# Mutating a minibinder against the MutT protein of Micrarchaeota

The site posed a mixed chemical problem: a binder had to replace the water around polar backbone groups while also fitting a surface of aliphatic, aromatic and charged side chains. The target was the protein annotated as DNA mismatch repair protein MutT, from unclassified Candidatus Micrarchaeota.

Target sequence: MTALVRNGEILLLKRVKPPYAGYWSVPGGKIEFGEHPAAAAIREFEEETGLSAEFKALRGVASETVKGAEDAHFILFFCELEWNGEGELKHSDEGECRFFKLGELDKIGMLPSDFLMVKEFLLENKRSLPIHEIVTRSEAGEYSVEIFRGGE

Starting minibinder, 70 residues: SAARRNLDFLMPDAEDISGKPVTFDDPDGNISAEAFWKRKGGRRYLLVTMVKNPDDPDDNEFVSTLVRLS

Structure prediction before any mutation:
Amino acid sequence: MTALVRNGEILLLKRVKPPYAGYWSVPGGKIEFGEHPAAAAIREFEEETGLSAEFKALRGVASETVKGAEDAHFILFFCELEWNGEGELKHSDEGECRFFKLGELDKIGMLPSDFLMVKEFLLENKRSLPIHEIVTRSEAGEYSVEIFRGGE
Amino acid sequence: SAARRNLDFLMPDAEDISGKPVTFDDPDGNISAEAFWKRKGGRRYLLVTMVKNPDDPDDNEFVSTLVRLS
Repeated sequence: MTALVRNGEILLLKRVKPPYAGYWSVPGGKIEFGEHPAAAAIREFEEETGLSAEFKALRGVASETVKGAEDAHFILFFCELEWNGEGELKHSDEGECRFFKLGELDKIGMLPSDFLMVKEFLLENKRSLPIHEIVTRSEAGEYSVEIFRGGE
Repeated sequence: SAARRNLDFLMPDAEDISGKPVTFDDPDGNISAEAFWKRKGGRRYLLVTMVKNPDDPDDNEFVSTLVRLS
């Protein structure tokens, strides 16, 4: 999940596909294997919005359980990004992107979970959580650390 | 699990906060992931470990994300 705030406004994506068509949400997507969550946040944000951004901080983590035909669990990293001045908002078949004033988010029809996370992690209890990437290899039952790397 | 053994290597003295780890599998079948909530030294942590080739102990790769929650 990604939050880019500019001049007191947050960039949101209007969903076009079921089940949440017509709701405003934060941009985001899946972390790929070997990808630092900060790098995933930047990649997904740029893919969905067309804007180039830099990682600012990890603001929170959530565990989401979705009940349905199968149990689905998501570990969500709420990342704040900063626009670097590059790129242009794109019109896409993924949805429309718009900036909204932070004070107006309760009036625009956000996904309820996204609204609560923005409120908690960005507005009310804003924190910077230490986050590290660790790459480990196992050879014949022996473990070694190849990478230990922080992201800020 | 392979992810649990990697956790024991990375954080041998940490206590579990939750009763059950959360597990995730890639639909393509060659990646698995597991999330652990731990306490160590009065601090709370989330560790998420992704494992490539989990069924091949001679060719496992582990990518972990460590977050300090408190």

All structures and binding effects described here were computed, and none was measured.

In the starting model, the binder's fourth strand paired with the target backbone at Pro130, His132, Ile134 and Thr136. Its first helix lay against target Ile134 and Tyr143, and its sheet covered target Phe33, Val61 and Ile75. Each design was made from, and compared with, the best sequence so far, called the parent.

## Design 1: F9L/L46M/L66E

F9L/L46M/L66E ranked far lower than the starting design, and no reliable complex emerged. In the parent, binder Phe9 lay against target Thr136 and Tyr143 through Val145, Leu46 against target Val61, and Leu66 against target Ile134. A carboxylate beside that isoleucine was a plausible liability, although the mutations were not separated.

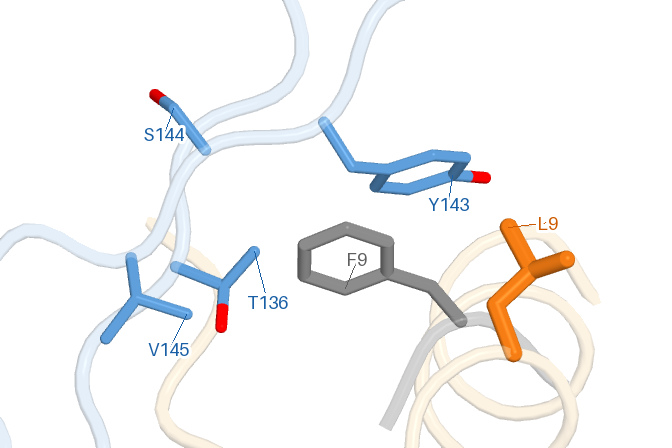
F9L overlaid on the parent's pose near target Thr136, Tyr143, Ser144 and Val145, with the old side chain gray, the new one orange and target residues blue. Dashes in these pictures mark polar contacts in a single prediction; the text goes by what most predictions agree on, which may be fewer bonds.

## Design 2: M50F/K52W

M50F/K52W left the ranking essentially unchanged and was not kept. Binder Met50 had touched target Ile31 and Phe33, whereas Phe50 touched target Phe33 and Gly34. Binder position 52 shifted from target Phe33 to Gly34. The aromatic rings seemed merely to redistribute contact along this loop.

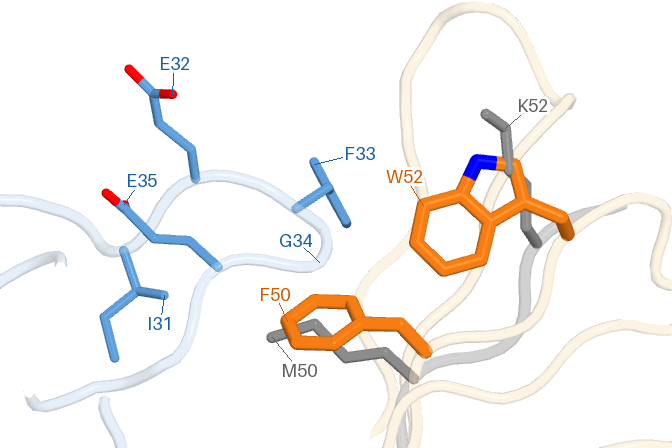
M50F and K52W beside the target segment from Ile31 to Glu35.

## Design 3: L7F/K52R/N60D

L7F/K52R/N60D tied with the parent, which stayed. Binder position 7 had no persistent target contact in either form, and Arg52 rested on target Phe33 as lysine had. Binder Asp60 turned a glancing approach to target Ser138 into packing and a backbone hydrogen bond, without net predicted benefit.

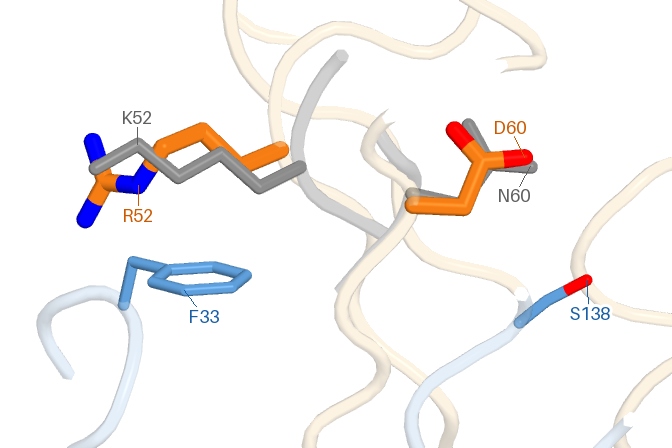
N60D and K52R with target Phe33 and Ser138.

## Design 4: F9S/L69E

F9S/L69E underperformed in silico and could not be placed with confidence. Serine removed the binder ring that had covered the patch around target Tyr143, a possible cause. Binder Leu69 had hydrogen-bonded to target Arg127 through its backbone, which glutamate could in principle also do.

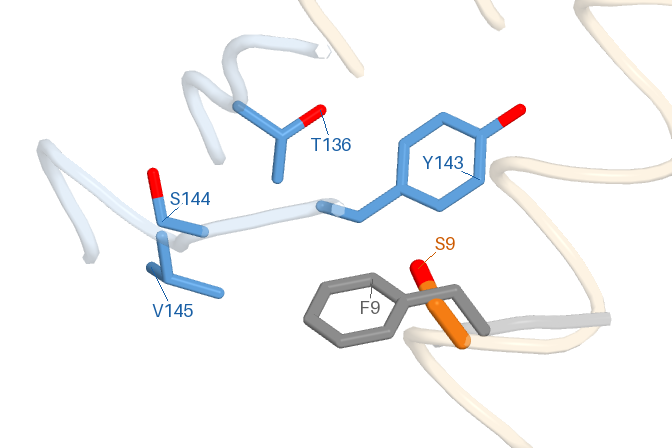
F9S with target Thr136, Tyr143, Ser144 and Val145.

## Design 5: D58N/R68K

D58N/R68K was predicted to be neutral and was set aside. Binder Asp58 had only grazed target Ser138 and Ala140, while Asn58 formed a backbone hydrogen bond with the alanine. Binder Lys68 reproduced arginine's backbone bond and packing with target Pro130, as suited an exchange between long, positive side chains.

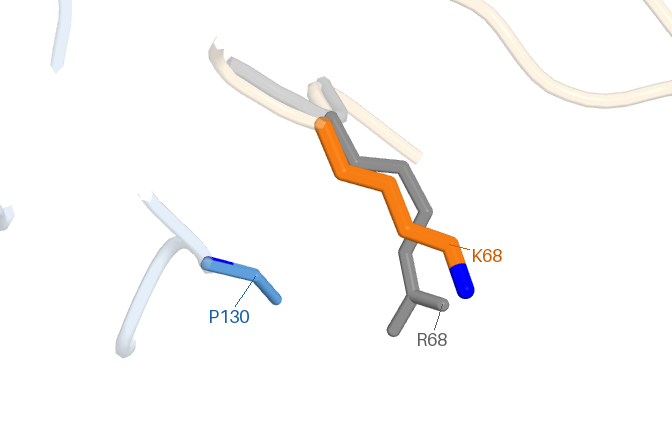
R68K beside target Pro130.

## Design 6: E61Q

E61Q made no appreciable difference to the ranking, so the parent remained. Binder Glu61 had skimmed target Phe33, Thr136 and Arg137, and glutamine settled against target Val135. The negative charge at this position appeared dispensable.

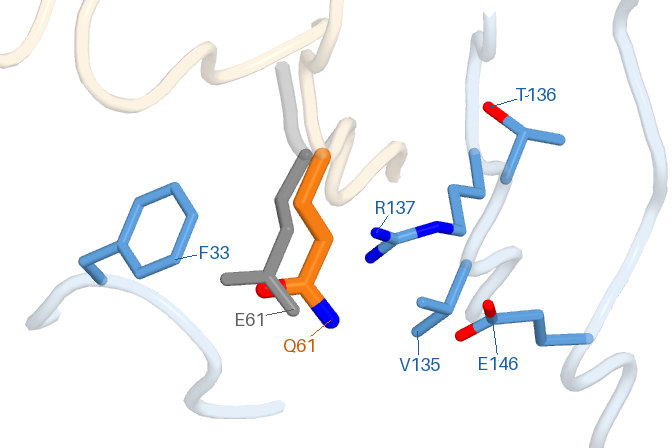
E61Q among target Phe33, Val135, Thr136, Arg137 and Glu146.

## Design 7: F24L/D58L

F24L/D58L outperformed the parent in silico and replaced it. Binder Leu58, in a loop, packed against target Ala140 and made backbone hydrogen bonds with target Ala140 and Gly141. Asparagine had bonded to that alanine without benefit, so nonpolar packing or the fuller pairing may have mattered.

Binder Leu24 gave up phenylalanine's contacts with target His73 and Ile75. Nearby, however, binder Lys20 gained a hydrogen bond to target Thr65 and packing on target His73, which the backbone of binder Pro21 also engaged. Either mutation could have supplied the advantage.

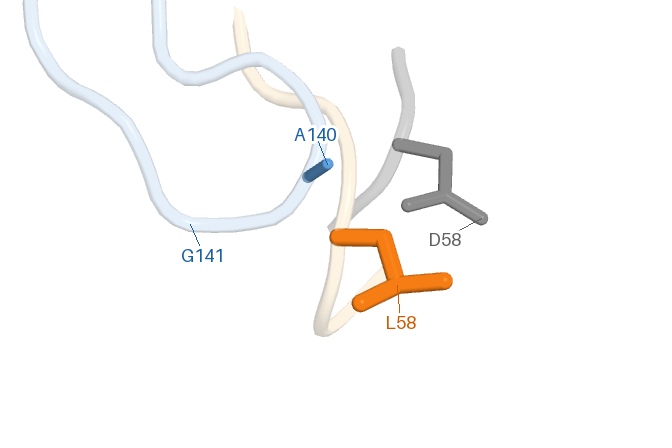
D58L beside target Ala140 and Gly141.

## Design 8: K20R/V22W

K20R/V22W ranked level with the new parent and was not adopted. Binder Arg20 lost lysine's hydrogen bond to target Thr65, and binder Pro21 and Thr23 lost backbone bonds to target His73. Binder Trp22 lay against target His73 and Ile75, which valine had only brushed, and bonded to the histidine's backbone. Gains and losses apparently cancelled.

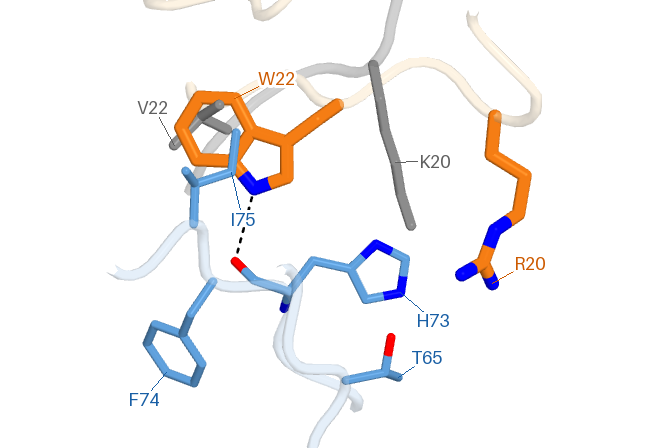
V22W and K20R near target Thr65, His73, Phe74 and Ile75, with the parent overlaid on the new pose.

## Design 9: V48P/L66Q/R68M

V48P/L66Q/R68M was predicted to destabilize the complex severely, leaving no dependable pose. Binder Val48, Leu66 and Arg68 had contacted target Ile75, Ile134 and Pro130, respectively. Proline lacks a backbone NH and may have disrupted the binder's third strand, while glutamine put a polar group at a nonpolar contact.

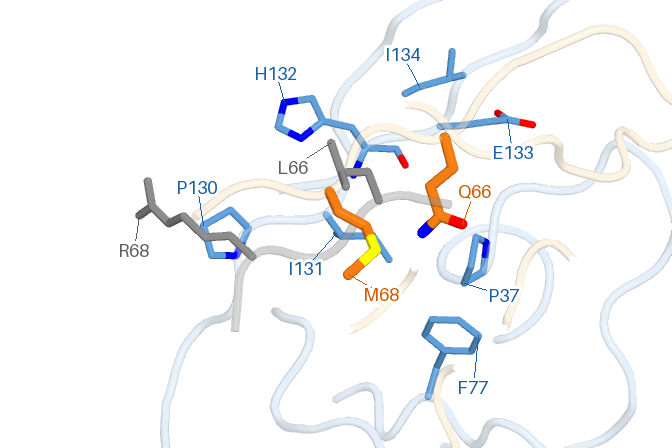
L66Q and R68M overlaid on the parent's pose, with target Pro37, Phe77 and Pro130 through Ile134.

## Design 10: N6S/D25N/R68A

N6S/D25N/R68A ranked lower, and its placement was uncertain. In the parent, binder Asn6 touched target Thr136, Asp25 formed a salt bridge with target Lys30, and Arg68 lay over target Pro130. Neutralizing the aspartate or shortening either of the other side chains could have accounted for the decline.

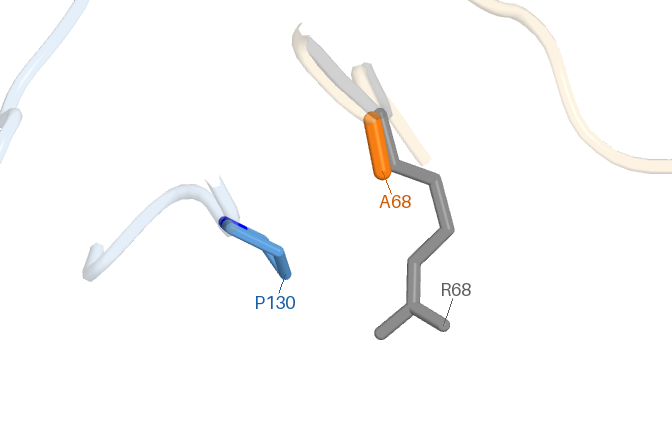
R68A beside target Pro130.

## Design 11: N6L/K38F/R68Y

N6L/K38F/R68Y was far superior by the score and became the parent. Binder Tyr68 kept the backbone bond and packing with target Pro130, and added packing and a hydrogen bond with target His132. A flat ring bearing a hydroxyl suited a histidine neighbor, which is both aromatic and polar.

On the helix, binder Leu6 reached target Tyr143 as well as Thr136, while binder Phe9 withdrew from target Thr136, Ser144 and Val145. Binder position 38 made no lasting target contact before or after. Positions 6 and 68 were the likelier contributors, but neither was isolated.

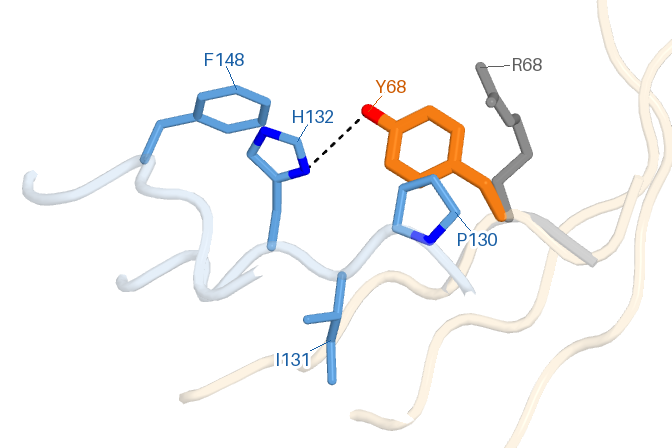
R68Y with target Pro130, Ile131, His132 and Phe148.

## Design 12: L46A

L46A was expected to help and was carried forward. Alanine, in the binder's third strand, gave up leucine's contact with target Val61, and binder Val48 left target Ile75, while binder Tyr68 gained packing on target Ile131. The improvement belonged to this mutation alone, though the contacts explained it only partly. A smaller side chain may have let the sheet settle more comfortably.

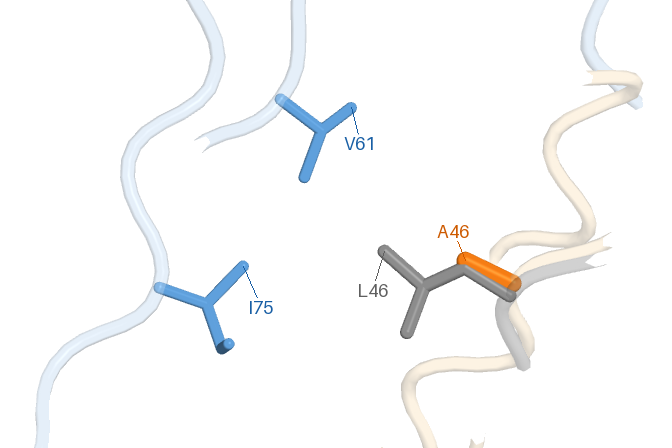
L46A with target Val61 and Ile75.

## Design 13: K20N/N30D/R44L

K20N/N30D/R44L was inferior by the score. Binder Asn20 lost lysine's hold on target Thr65 and His73, and binder Pro21 and Thr23 lost backbone bonds to that histidine. New packing by binder Leu24 and Trp37 apparently did not compensate. Binder positions 30 and 44 had no stable target contacts, although indirect effects remained possible.

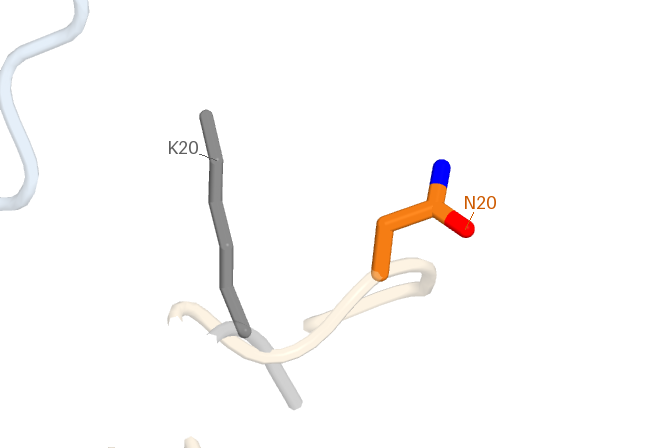
K20N with the parent overlaid on the new pose and no target residue near enough to draw.

## Design 14: K20D/S64H/Y68R

K20D/S64H/Y68R underperformed the parent in silico. Binder Asp20 lost the hydrogen bond to target Thr65, and Arg68 kept target Pro130 but surrendered tyrosine's contacts with target Ile131 and His132. Binder His64 retained the backbone bond with target Ile134, packed there and hydrogen-bonded to target Thr136. The losses seemed to outweigh these additions.

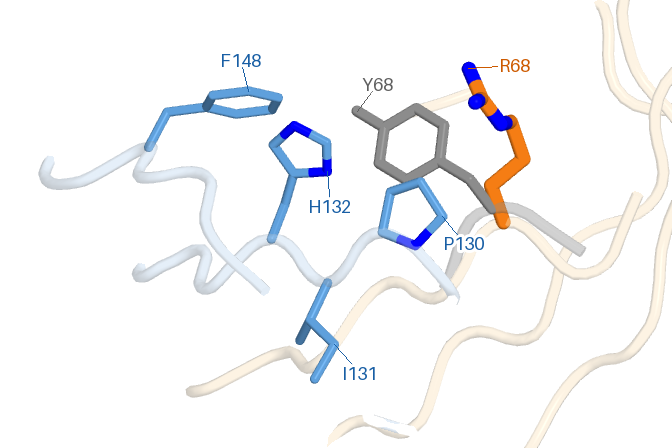
Y68R with target Pro130, Ile131, His132 and Phe148.

## Design 15: K20S/S64L

K20S/S64L ranked far lower. Binder Ser20 hydrogen-bonded to target His73 instead of Thr65, and binder Leu64 added packing to its backbone bond with target Ile134. Farther along, binder Leu58 and Asp59 lost hydrogen bonds to the target's Ser138 to Gly141 stretch. Bulk at position 64 might have shifted the paired strands, but the local contacts did not explain so large a drop.

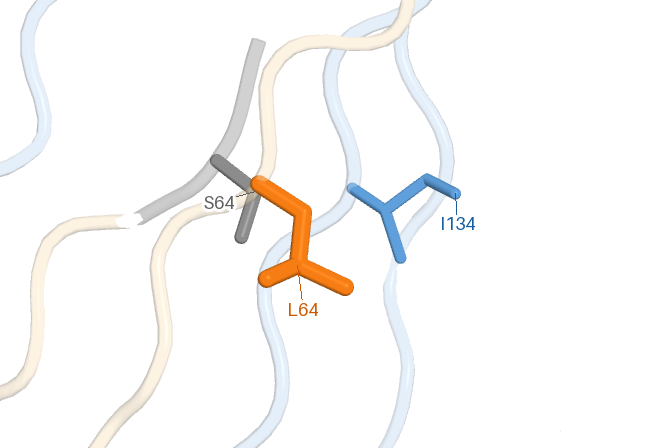
S64L beside target Ile134.

## Design 16: L58D/S64A

L58D/S64A was expected to hurt greatly, and the complex could not be modelled reliably. Aspartate put a charge where binder Leu58 had lain against target Ala140, and alanine removed the hydroxyl of binder Ser64, opposite target Ile134. The starting design had tolerated Asp58, so the reversion alone was not a certain explanation.

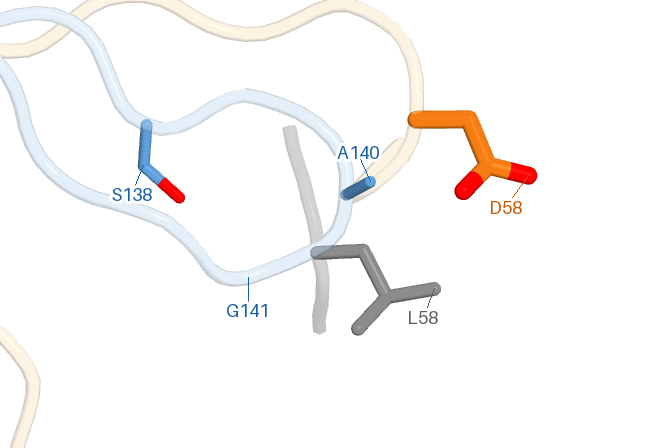
L58D overlaid on the parent's pose near target Ser138, Ala140 and Gly141.

## Design 17: I31D/F62Y/L66E

I31D/F62Y/L66E was far inferior by the score, with no trustworthy pose. Binder Ile31 had covered target Phe33, and binder Leu66 target Ile134, so acids at both probably carried a desolvation cost. The effect of adding a hydroxyl to binder Phe62, which had lain against target Thr136 and Tyr143, could not be separated.

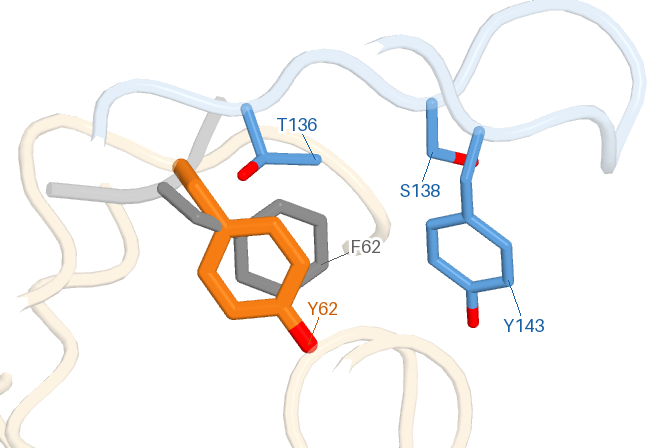
F62Y overlaid on the parent's pose near target Thr136, Ser138 and Tyr143.

## Design 18: A35L/V48I

A35L/V48I was predicted to destabilize the complex. The enlarged binder side chains kept the same partners, target Ile75 and Phe77, respectively. Binder Trp37 lost target Ile75, and binder Leu58 lost bonds to target Ser138 and Gly141. Crowding may have outweighed a new salt bridge between binder Asp59 and target Arg137.

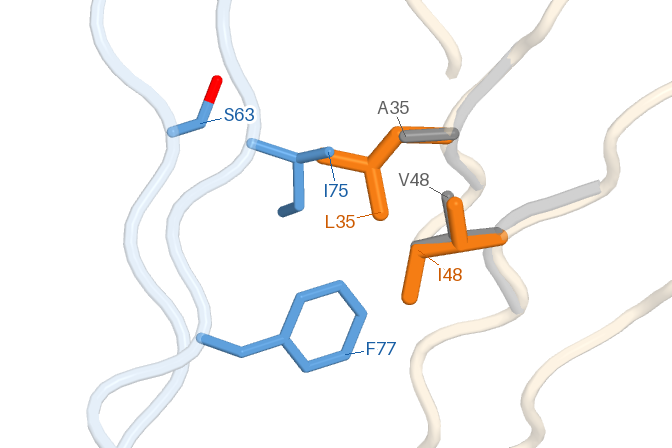
V48I and A35L with target Ser63, Ile75 and Phe77.

## Design 19: M11F

M11F ranked about the same as the parent and was not retained. Neither side chain at this binder loop position made sustained contact with the target, which probably explained the indifference.

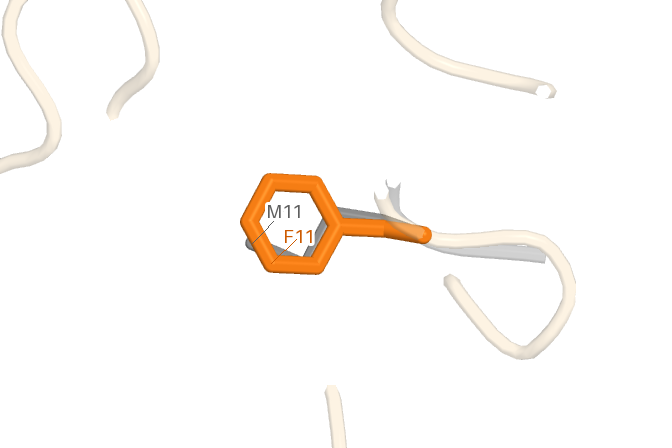
M11F, with no target residue close enough to draw.

## The final design: N6L/F24L/K38F/L46A/D58L/R68Y

Design 12 was the best overall, combining F24L/D58L, N6L/K38F/R68Y and L46A. It ranked far higher than the start, and its interface was predicted with confidence.

Final sequence: SAARRLLDFLMPDAEDISGKPVTLDDPDGNISAEAFWFRKGGRRYALVTMVKNPDDPLDNEFVSTLVYLS

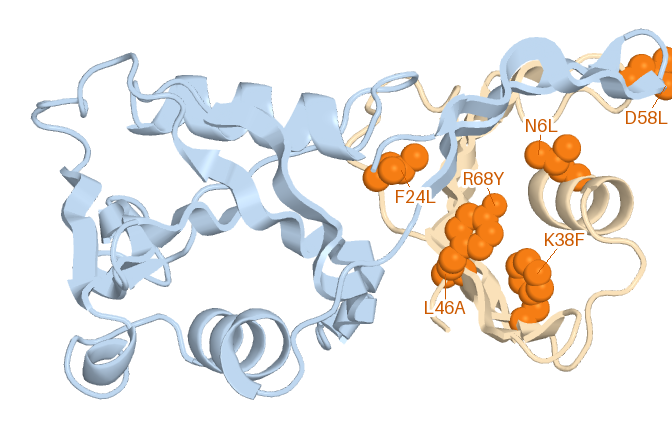
The whole final complex, with the target pale blue, the binder pale orange and side chains that differ from the start as orange spheres.

## What the target wanted from a binder

The predictions favored extended backbone pairing, with binder Asn60, Phe62, Ser64, Leu66 and Tyr68 running along the target from Ser138 to Pro130. Nonpolar side chains flanked this seam: binder Leu6, Phe9 and Phe62 on target Tyr143, binder Leu10 and Leu66 on target Ile134, and binder Val67 among target Leu58, Val61, Leu129 and Ile131. Binder Ile31, Met50 and Val63 covered target Phe33.

At the margins, the favored designs had a hydrogen-bonding aromatic at binder position 68, leucine at 58, lysine at 20 reaching target Thr65, and aspartate at 25 facing target Lys30. These preferences were inferred from combined mutations, and only the benefit of alanine at 46 was isolated.

The predictions argued against charged or polar replacements at binder positions 9, 31 and 66, proline at 48, short side chains at 20, and enlarging 35 and 48 together. Every design that replaced Ser64 also ranked lower. Where the binder's sheet faced target Val61, Ile75 and Phe77, they favored compact side chains at 35, 46 and 48 over added bulk.